# Residue replacements in a minibinder against a DUF2283 protein

The target was a bacterial DUF2283 domain-containing protein.

Target sequence: MKIEYDKEADALYIQLKEVRVFDNIDIEDGVTIDVDEKGHIIGIEILDATKKLSRESLSNIIIENLPIEKVETVTI

Starting binder sequence: NEEEALLAKFKDPDVRRDMEFFLAKIRRAESEEEAEEALAELRMIARNAGLGLEALPLMKYAHGLVDEVRRRQ

This is the structural model for those sequences.
Amino acid sequence: MKIEYDKEADALYIQLKEVRVFDNIDIEDGVTIDVDEKGHIIGIEILDATKKLSRESLSNIIIENLPIEKVETVTI
Amino acid sequence: NEEEALLAKFKDPDVRRDMEFFLAKIRRAESEEEAEEALAELRMIARNAGLGLEALPLMKYAHGLVDEVRRRQ
């Protein structure tokens, strides 16, 4: 799973699966779900992320019971 | 020239040409539905180009174009 954020655009993308995007579904203004050919979610795009999410949600990640082998943080 | 700077991040000329096509389609859209359809196509092209982070500012820019179409309605 890959989380991408652009500070200047205030845009967040959560890539759940690394496959070709077949279609996308608008959930609300600035919130879009990408799906594969079977309609399974593969990505989530959130524009104006700091306005839509709490500060805690953007700055804190709690992972419970997920069998994580590696976490990498890259700052560009 | 904001659009040119955003597109320059995508090196494949075929990808860039397709993105230009759908950005122009958003601008000339006569309805919100037409603009949203063009935005959906642009989003799929950008994500399938494999550039990740570079797609985000482009999507923010294109969403702004759709907002302009909505204001004309």
């Amino acid at each position: 799973m890959k989380i991408e954020y652009d500070k200047e655009a205030d845009a967040l993308y959560i890539q759940l699966k690394e496959v070709r995007v077949f279609d996308n579904i608008d959930i609300e203004d600035g919130v879009t779900i990408d799906v594969d050919e079977k309609g399974h979610i593969i990505g989530i795009e959130i524009l104006d992320a700091t306005k839509k999410l709490s500060r805690e949600s953007l700055s804190n990640i709690i992972i419970e019971n997920l069998p994580i082998e590696k976490v990498e943080t890259v700052t560009i | 020239n904001e659009e040119e700077a955003l597109l320059a991040k995508f090196k494949d000329p075929d990808v860039r040409r397709d993105m230009e096509f759908f950005l122009a389609k958003i601008r000339r859209a006569e309805s919100e539905e037409e603009a949203e359809e063009a935005l959906a196509e642009l989003r799929m092209i950008a994500r399938n180009a494999g550039l990740g982070l570079e797609a985000l500012p482009l999507m923010k820019y294109a969403h702004g174009l759709v907002d302009e179409v909505r204001r004309r309605q």

All structures and changes in binding were computed from modelled interfaces rather than measured.

(1) Binder Met44 to Tyr made computed binding go down sharply. In the starting design, Met44 on helix 3 lay against target Asp23, whereas the mutant could not be placed reliably on the target. A rigid aromatic ring may have been too bulky for this spot. The starting design remained the parent, the best design so far and the basis for comparison.

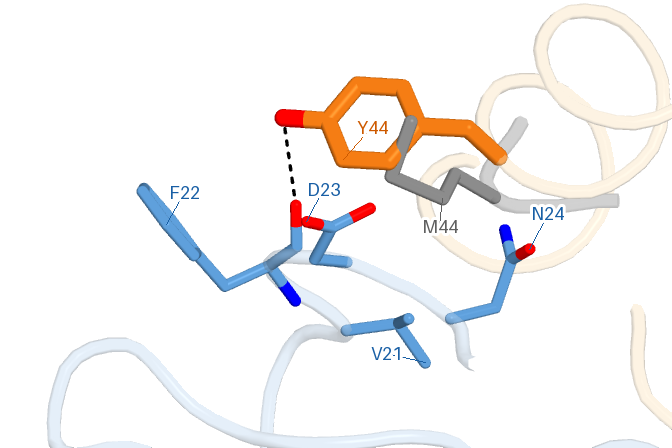
Binder Met44 to Tyr, with the old side chain in gray, the new one in orange, and target Val21, Phe22, Asp23 and Asn24 in blue. These views use one predicted model apiece and draw its polar contacts as dashes; only those that persist from model to model count as bonds in the text.

(2) Binder Met44 to Asn together with Lys60 to Arg gave a poorer predicted binder. In the parent, Met44 touched target Asp23, while Lys60 on helix 4 rested on target Ala9 and formed a salt bridge with Asp48. No dependable arrangement emerged for the mutant, so its contacts could not show which replacement was responsible. Neither was kept.

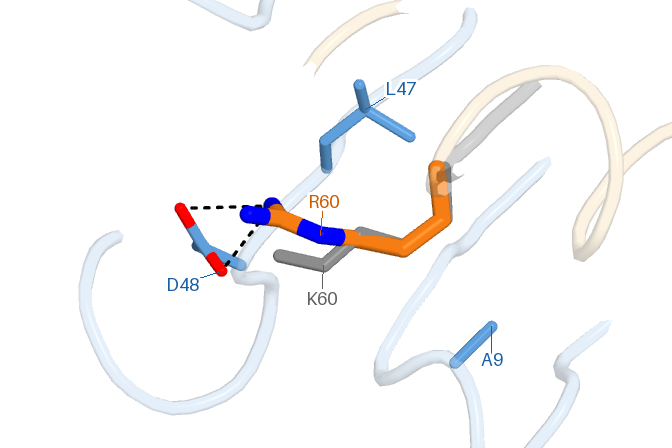
Binder Lys60 to Arg, with target Ala9, Leu47 and Asp48.

(3) With binder Met44 to Lys, predicted binding was improved. Where methionine had met target Asp23, lysine lay along target Val21 and Phe22 and hydrogen-bonded to the Phe22 backbone. Lysine is slender and flexible like methionine but ends in a positive charge, which probably suited this acidic part of the target. This mutant became the parent.

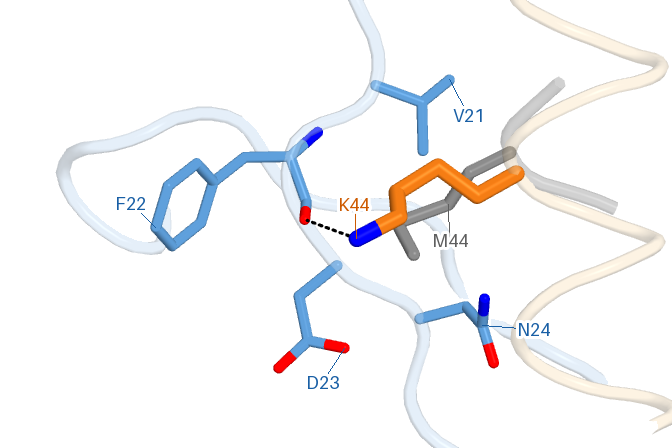
Binder Met44 to Lys, beside target Val21, Phe22, Asp23 and Asn24.

(4) The mutant carrying binder Leu53 to Phe ranked worse. On helix 4, leucine had touched target Ile76, and the ring met target Glu4 instead. Binder Arg47 exchanged its salt bridge to Glu4 for bridges to target Asp34 and Glu45, while binder Leu56 left target Glu4 and Tyr5 and reached Leu12. The cost may have come from this rearrangement of neighbours. Leu53 was retained.

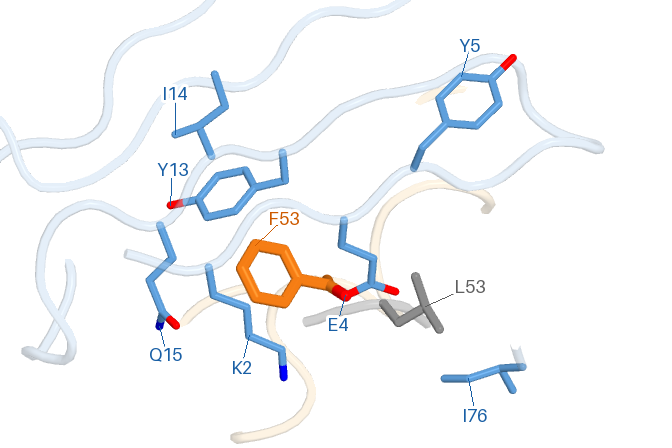
Binder Leu53 to Phe, among target residues including Glu4, Tyr5, Tyr13 and Ile76.

(5) Combining binder Leu53 to Ile with Lys60 to Arg reduced predicted binding. Ile53 gave up target Ile76 to lie against Glu4, Tyr5 and Asp6, with a backbone hydrogen bond to Glu4. Arg60 preserved the contacts with target Ala9 and Asp48 and added a hydrogen bond to the Ala9 backbone. Binder Leu56 gained target Tyr13 but lost Glu4 and Tyr5. These mixed changes did not clearly explain the decline, and the parent stood.

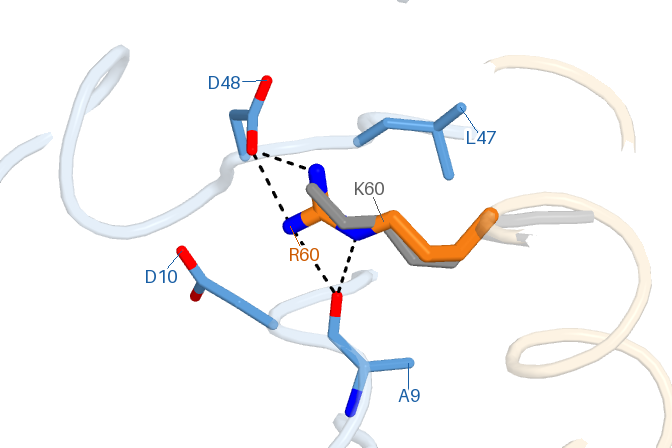
Binder Lys60 to Arg, near target Ala9, Asp10, Leu47 and Asp48.

(6) For binder Lys60 to Arg alone, computed binding went down. Arginine still touched target Ala9 but lacked lysine's salt bridge to Asp48. Binder Arg43 also lost its packing against target Asn24, and binder Lys44 its bond to the target Phe22 backbone, although binder Leu56 gained target Tyr13. Since the charge was conserved, lysine's smaller tip apparently fitted better than the broad guanidinium group. Lys60 stayed.

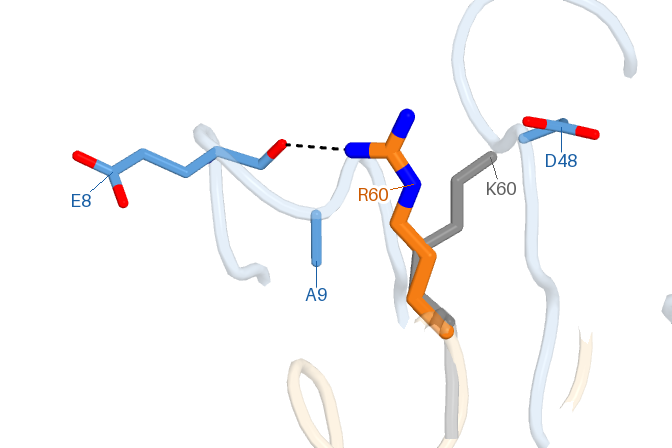
Binder Lys60 to Arg, with target Glu8, Ala9 and Asp48.

(7) Binder Met19 to Leu plus Ala40 to Ser produced a better predicted binder. Position 19 on helix 2 had no lasting contact with the target before or after. On helix 3, Ser40 kept alanine's backbone hydrogen bond to target Asn24 and added a bond through its hydroxyl. Binder Leu56 reached target Tyr13, while binder Lys44 lost its bond to the target Phe22 backbone. The hydroxyl was a plausible source of the gain, but neither replacement was tested alone. Both were carried forward.

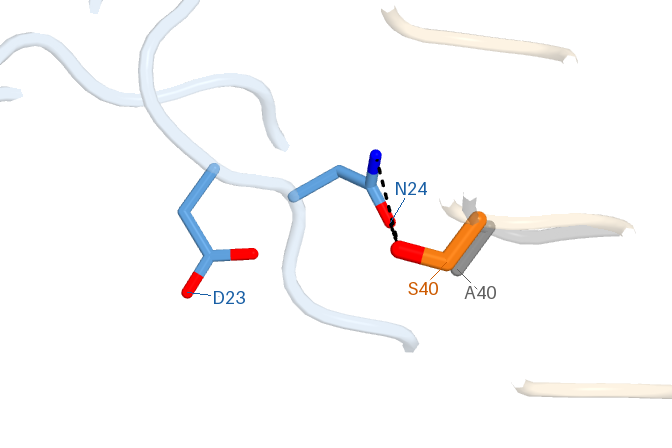
Binder Ala40 to Ser, next to target Asp23 and Asn24.

(8) Computed binding went up with binder Leu23 to Ala. Neither side chain at this helix 2 position made steady contact with the target, so the contacts left the gain unexplained. A smaller residue might have let the binder's helices settle differently against one another. The mutant became the new parent.

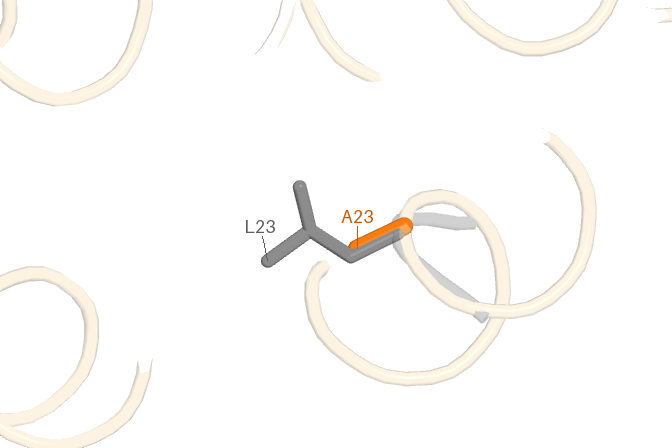
Binder Leu23 to Ala, with no target residue near enough to be drawn.

(9) Binder Arg43 to Asn paired with Pro57 to Asn ranked far worse. From helix 3, Arg43 had lain across target Asn24 and Thr32 and formed salt bridges with Asp34 and Glu45, while Pro57 on helix 4 had sat against target Asp6. The mutant had no trustworthy placement. Short, neutral asparagine could not have supplied those salt bridges, but either replacement might have caused the fall. Both were dropped.

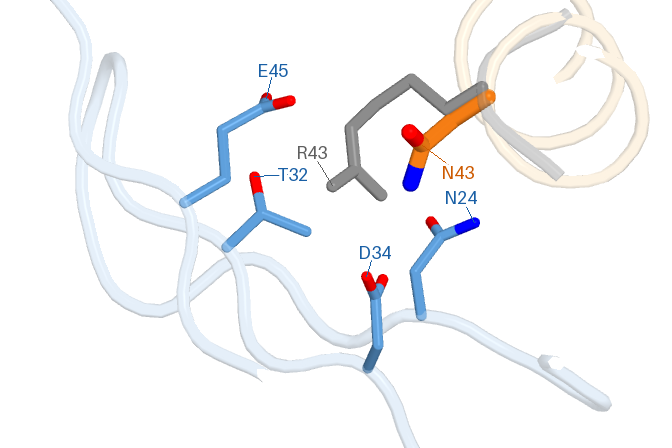
Binder Arg43 to Asn, overlaid on the parent's pose, with target Asn24, Thr32, Asp34 and Glu45.

(10) Predicted binding was reduced by binder Gly52 to Lys. This loop glycine had only grazed target Glu4, and lysine extended to target Gln15. Glu4 lost both its salt bridge with binder Arg47 and its backbone hydrogen bond with binder Leu53. Binder Arg43 switched from target Asp34 to Asp26 and gained hydrogen bonds to Asn24 and Thr32. Glycine allows backbone shapes that other residues resist, so a side chain may have distorted the loop. The parent was kept.

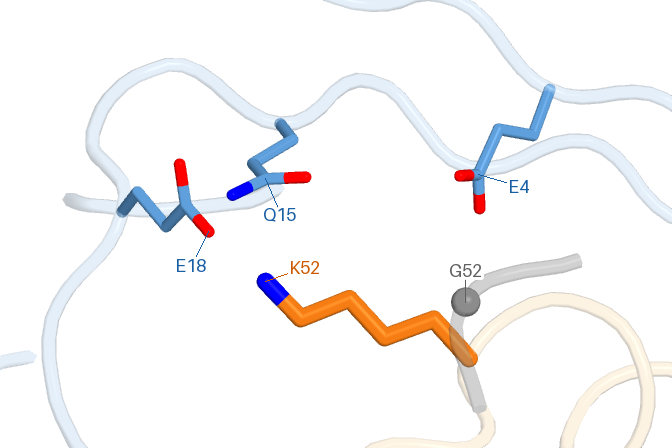
Binder Gly52 to Lys, with target Glu4, Gln15 and Glu18.

(11) Binder Ser40 to Tyr with Asn48 to Ile made a much poorer predicted binder. Both original helix 3 residues had formed hydrogen bonds: Ser40 to target Asn24, and Asn48 to the backbone of target Val21 while nestling against Arg20 and Val21. The mutant's position on the target was uncertain. Tyrosine may have crowded Asn24, and an isoleucine side chain cannot hydrogen-bond, but the effects were not separated. Neither replacement was adopted.

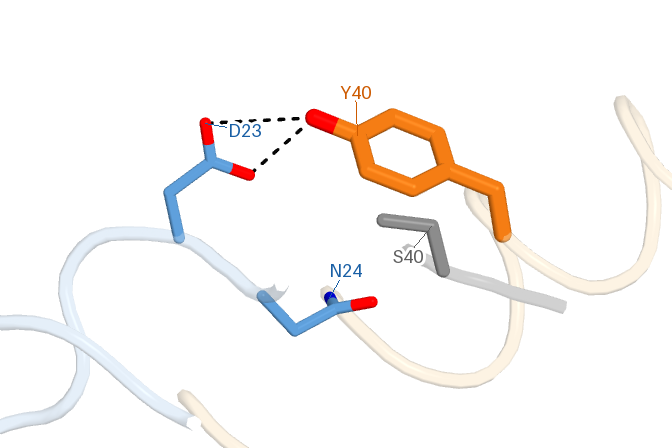
Binder Ser40 to Tyr, beside target Asp23 and Asn24.

(12) When binder Lys44 to Ala was combined with Arg47 to Met, computed binding went down steeply. In this parent, Lys44 only brushed the target from Val21 to Asn24, whereas Arg47, also on helix 3, formed a salt bridge with target Glu4 and leaned on Tyr13 and Val21. No convincing complex was predicted for the mutant. Removing positive charge opposite an acidic surface was a likely cause, although each replacement's share was unknown. The parent stayed in place.

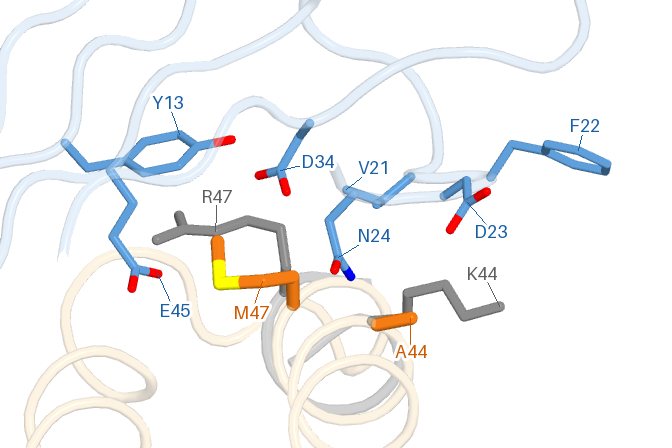
Binder Lys44 to Ala and Arg47 to Met, with target residues including Tyr13, Val21, Asp23, Asp34 and Glu45.

(13) Binder Leu53 to Tyr left predicted binding essentially unchanged. Like leucine, tyrosine touched target Glu4 and Ile76 and made the backbone hydrogen bond to Glu4. Binder Pro57 additionally met target Ala9. Set beside the phenylalanine mutant, which came from an earlier parent, this suggested that a ring was tolerable when the existing contacts survived. The parent kept Leu53.

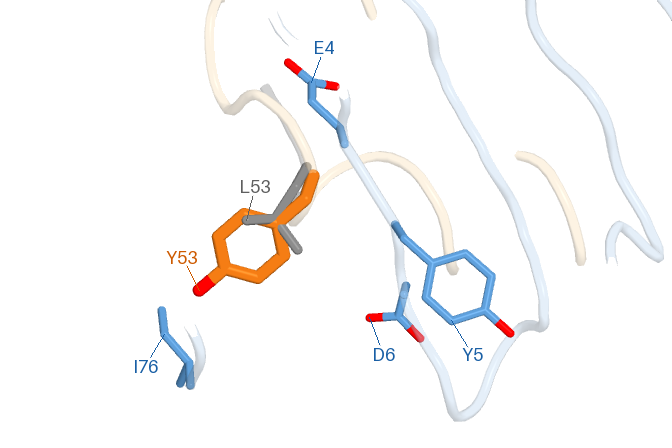
Binder Leu53 to Tyr, near target Glu4, Tyr5, Asp6 and Ile76.

(14) On its own, binder Pro57 to Asn greatly reduced predicted binding. A hydrogen bond to target Asp6 took the place of proline's packing there, and binder Leu53 lost both its backbone bond and its packing with target Glu4. Binder Arg43 shifted its packing from target Asn24 to Glu45. Proline's constrained backbone may have held this part of helix 4 in position, a role the new bond could not fill. The replacement was discarded.

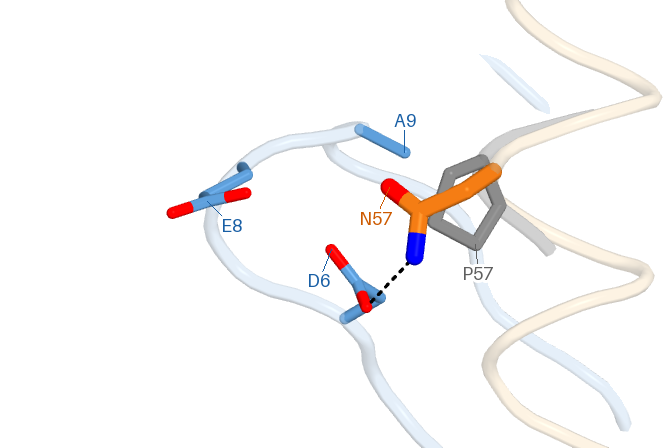
Binder Pro57 to Asn, with target Asp6, Glu8 and Ala9.

(15) The mutant with binder Asn48 to Glu and Leu53 to Arg ranked much worse. Asn48 had bonded to the target Val21 backbone, and Leu53 had touched target Glu4 and Ile76. The new complex was too uncertain for its contacts to be read. Glutamate may have been repelled by the acidic target, and arginine may have been a poor partner for nonpolar Ile76, but neither was tested singly. The parent was retained.

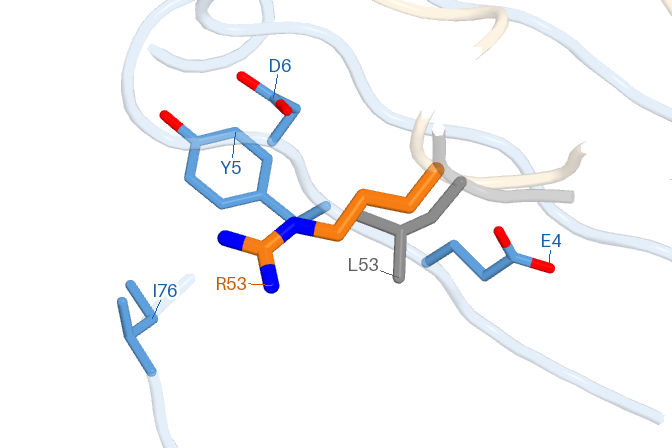
Binder Leu53 to Arg, with target Glu4, Tyr5, Asp6 and Ile76.

(16) Binder Pro57 to Ile yielded a poorer predicted binder. Isoleucine still rested against target Asp6, yet binder Leu53 and Leu56 both parted from target Glu4, with Leu56 reaching target Leu12 and Glu45. As with asparagine, the Leu53 backbone bond disappeared, which supported a structural role for proline. Preserved packing against Asp6 may have made this the milder loss. Pro57 remained.

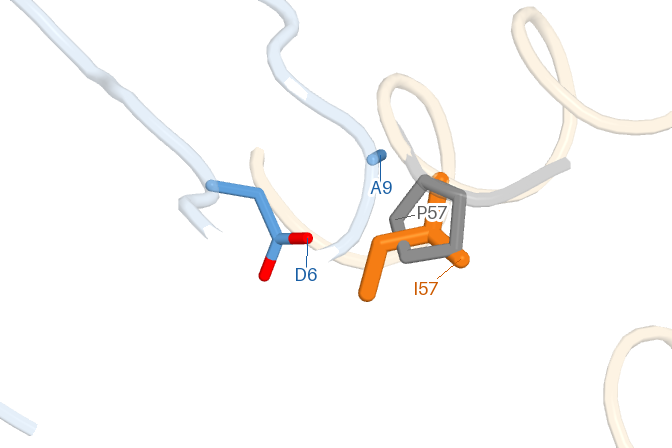
Binder Pro57 to Ile, beside target Asp6 and Ala9.

(17) With binder Met59 to Trp, computed binding went far down. Methionine on helix 4 had touched only target Glu45, while tryptophan spread over Gly30, Thr32, Glu45, Ile46 and Leu47. Binder Arg43, Arg47 and Lys60 gained polar interactions with target Asn24, Glu45 and Ala9, respectively. However, binder Leu53 lost its backbone bond to target Glu4, and binder Leu56 left target Tyr5. The large ring may have levered helix 4 out of position despite its wider contact. It was not kept.

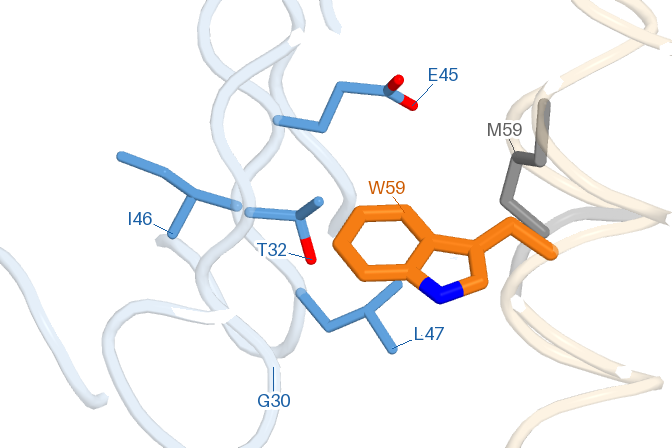
Binder Met59 to Trp, with target Gly30, Thr32, Glu45, Ile46 and Leu47.

The best design overall was mutant 8, carrying Met19 to Leu, Leu23 to Ala, Ala40 to Ser and Met44 to Lys. It was a far better predicted binder than the starting design, and its interface was modelled with confidence.

Final binder sequence: NEEEALLAKFKDPDVRRDLEFFAAKIRRAESEEEAEEALSELRKIARNAGLGLEALPLMKYAHGLVDEVRRRQ

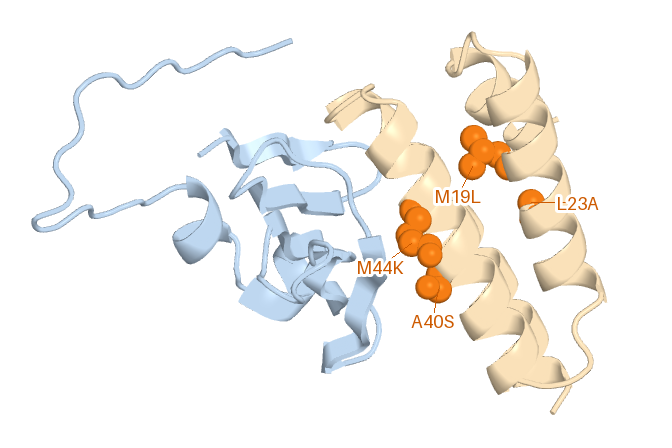
The whole final complex, with the target in pale blue, the binder in pale orange and the side chains that differ from the start as orange spheres.

The predictions favored an interface carried by binder helices 3 and 4, with positive side chains facing the target's acidic residues. On helix 3, that meant Arg43 for target Asp34 and Glu45, Arg47 for target Glu4, and a flexible lysine at position 44. Compact hydrogen-bonding residues flanked them: Ser40 for target Asn24 and Asn48 for the target Val21 backbone. Of these positions, only 44 was varied alone. Away from the interface, alanine was preferred to leucine at binder position 23.

On helix 4, the favored design had leucine at 53 (tyrosine did about as well), Leu56 against the target strands around Tyr5 and Tyr13, proline at 57, a flexible methionine at 59, and lysine at 60 for target Asp48. Binder His63 and Arg70 engaged target Asp29 but were never varied. The predictions argued against bulky rings at binder positions 44 and 59, phenylalanine at 53, arginine at 60, lysine in place of Gly52, loss of Pro57 and removal of positive charge from helix 3. Added contacts repeatedly failed to improve predicted binding when the binder's hold around target Glu4 was loosened.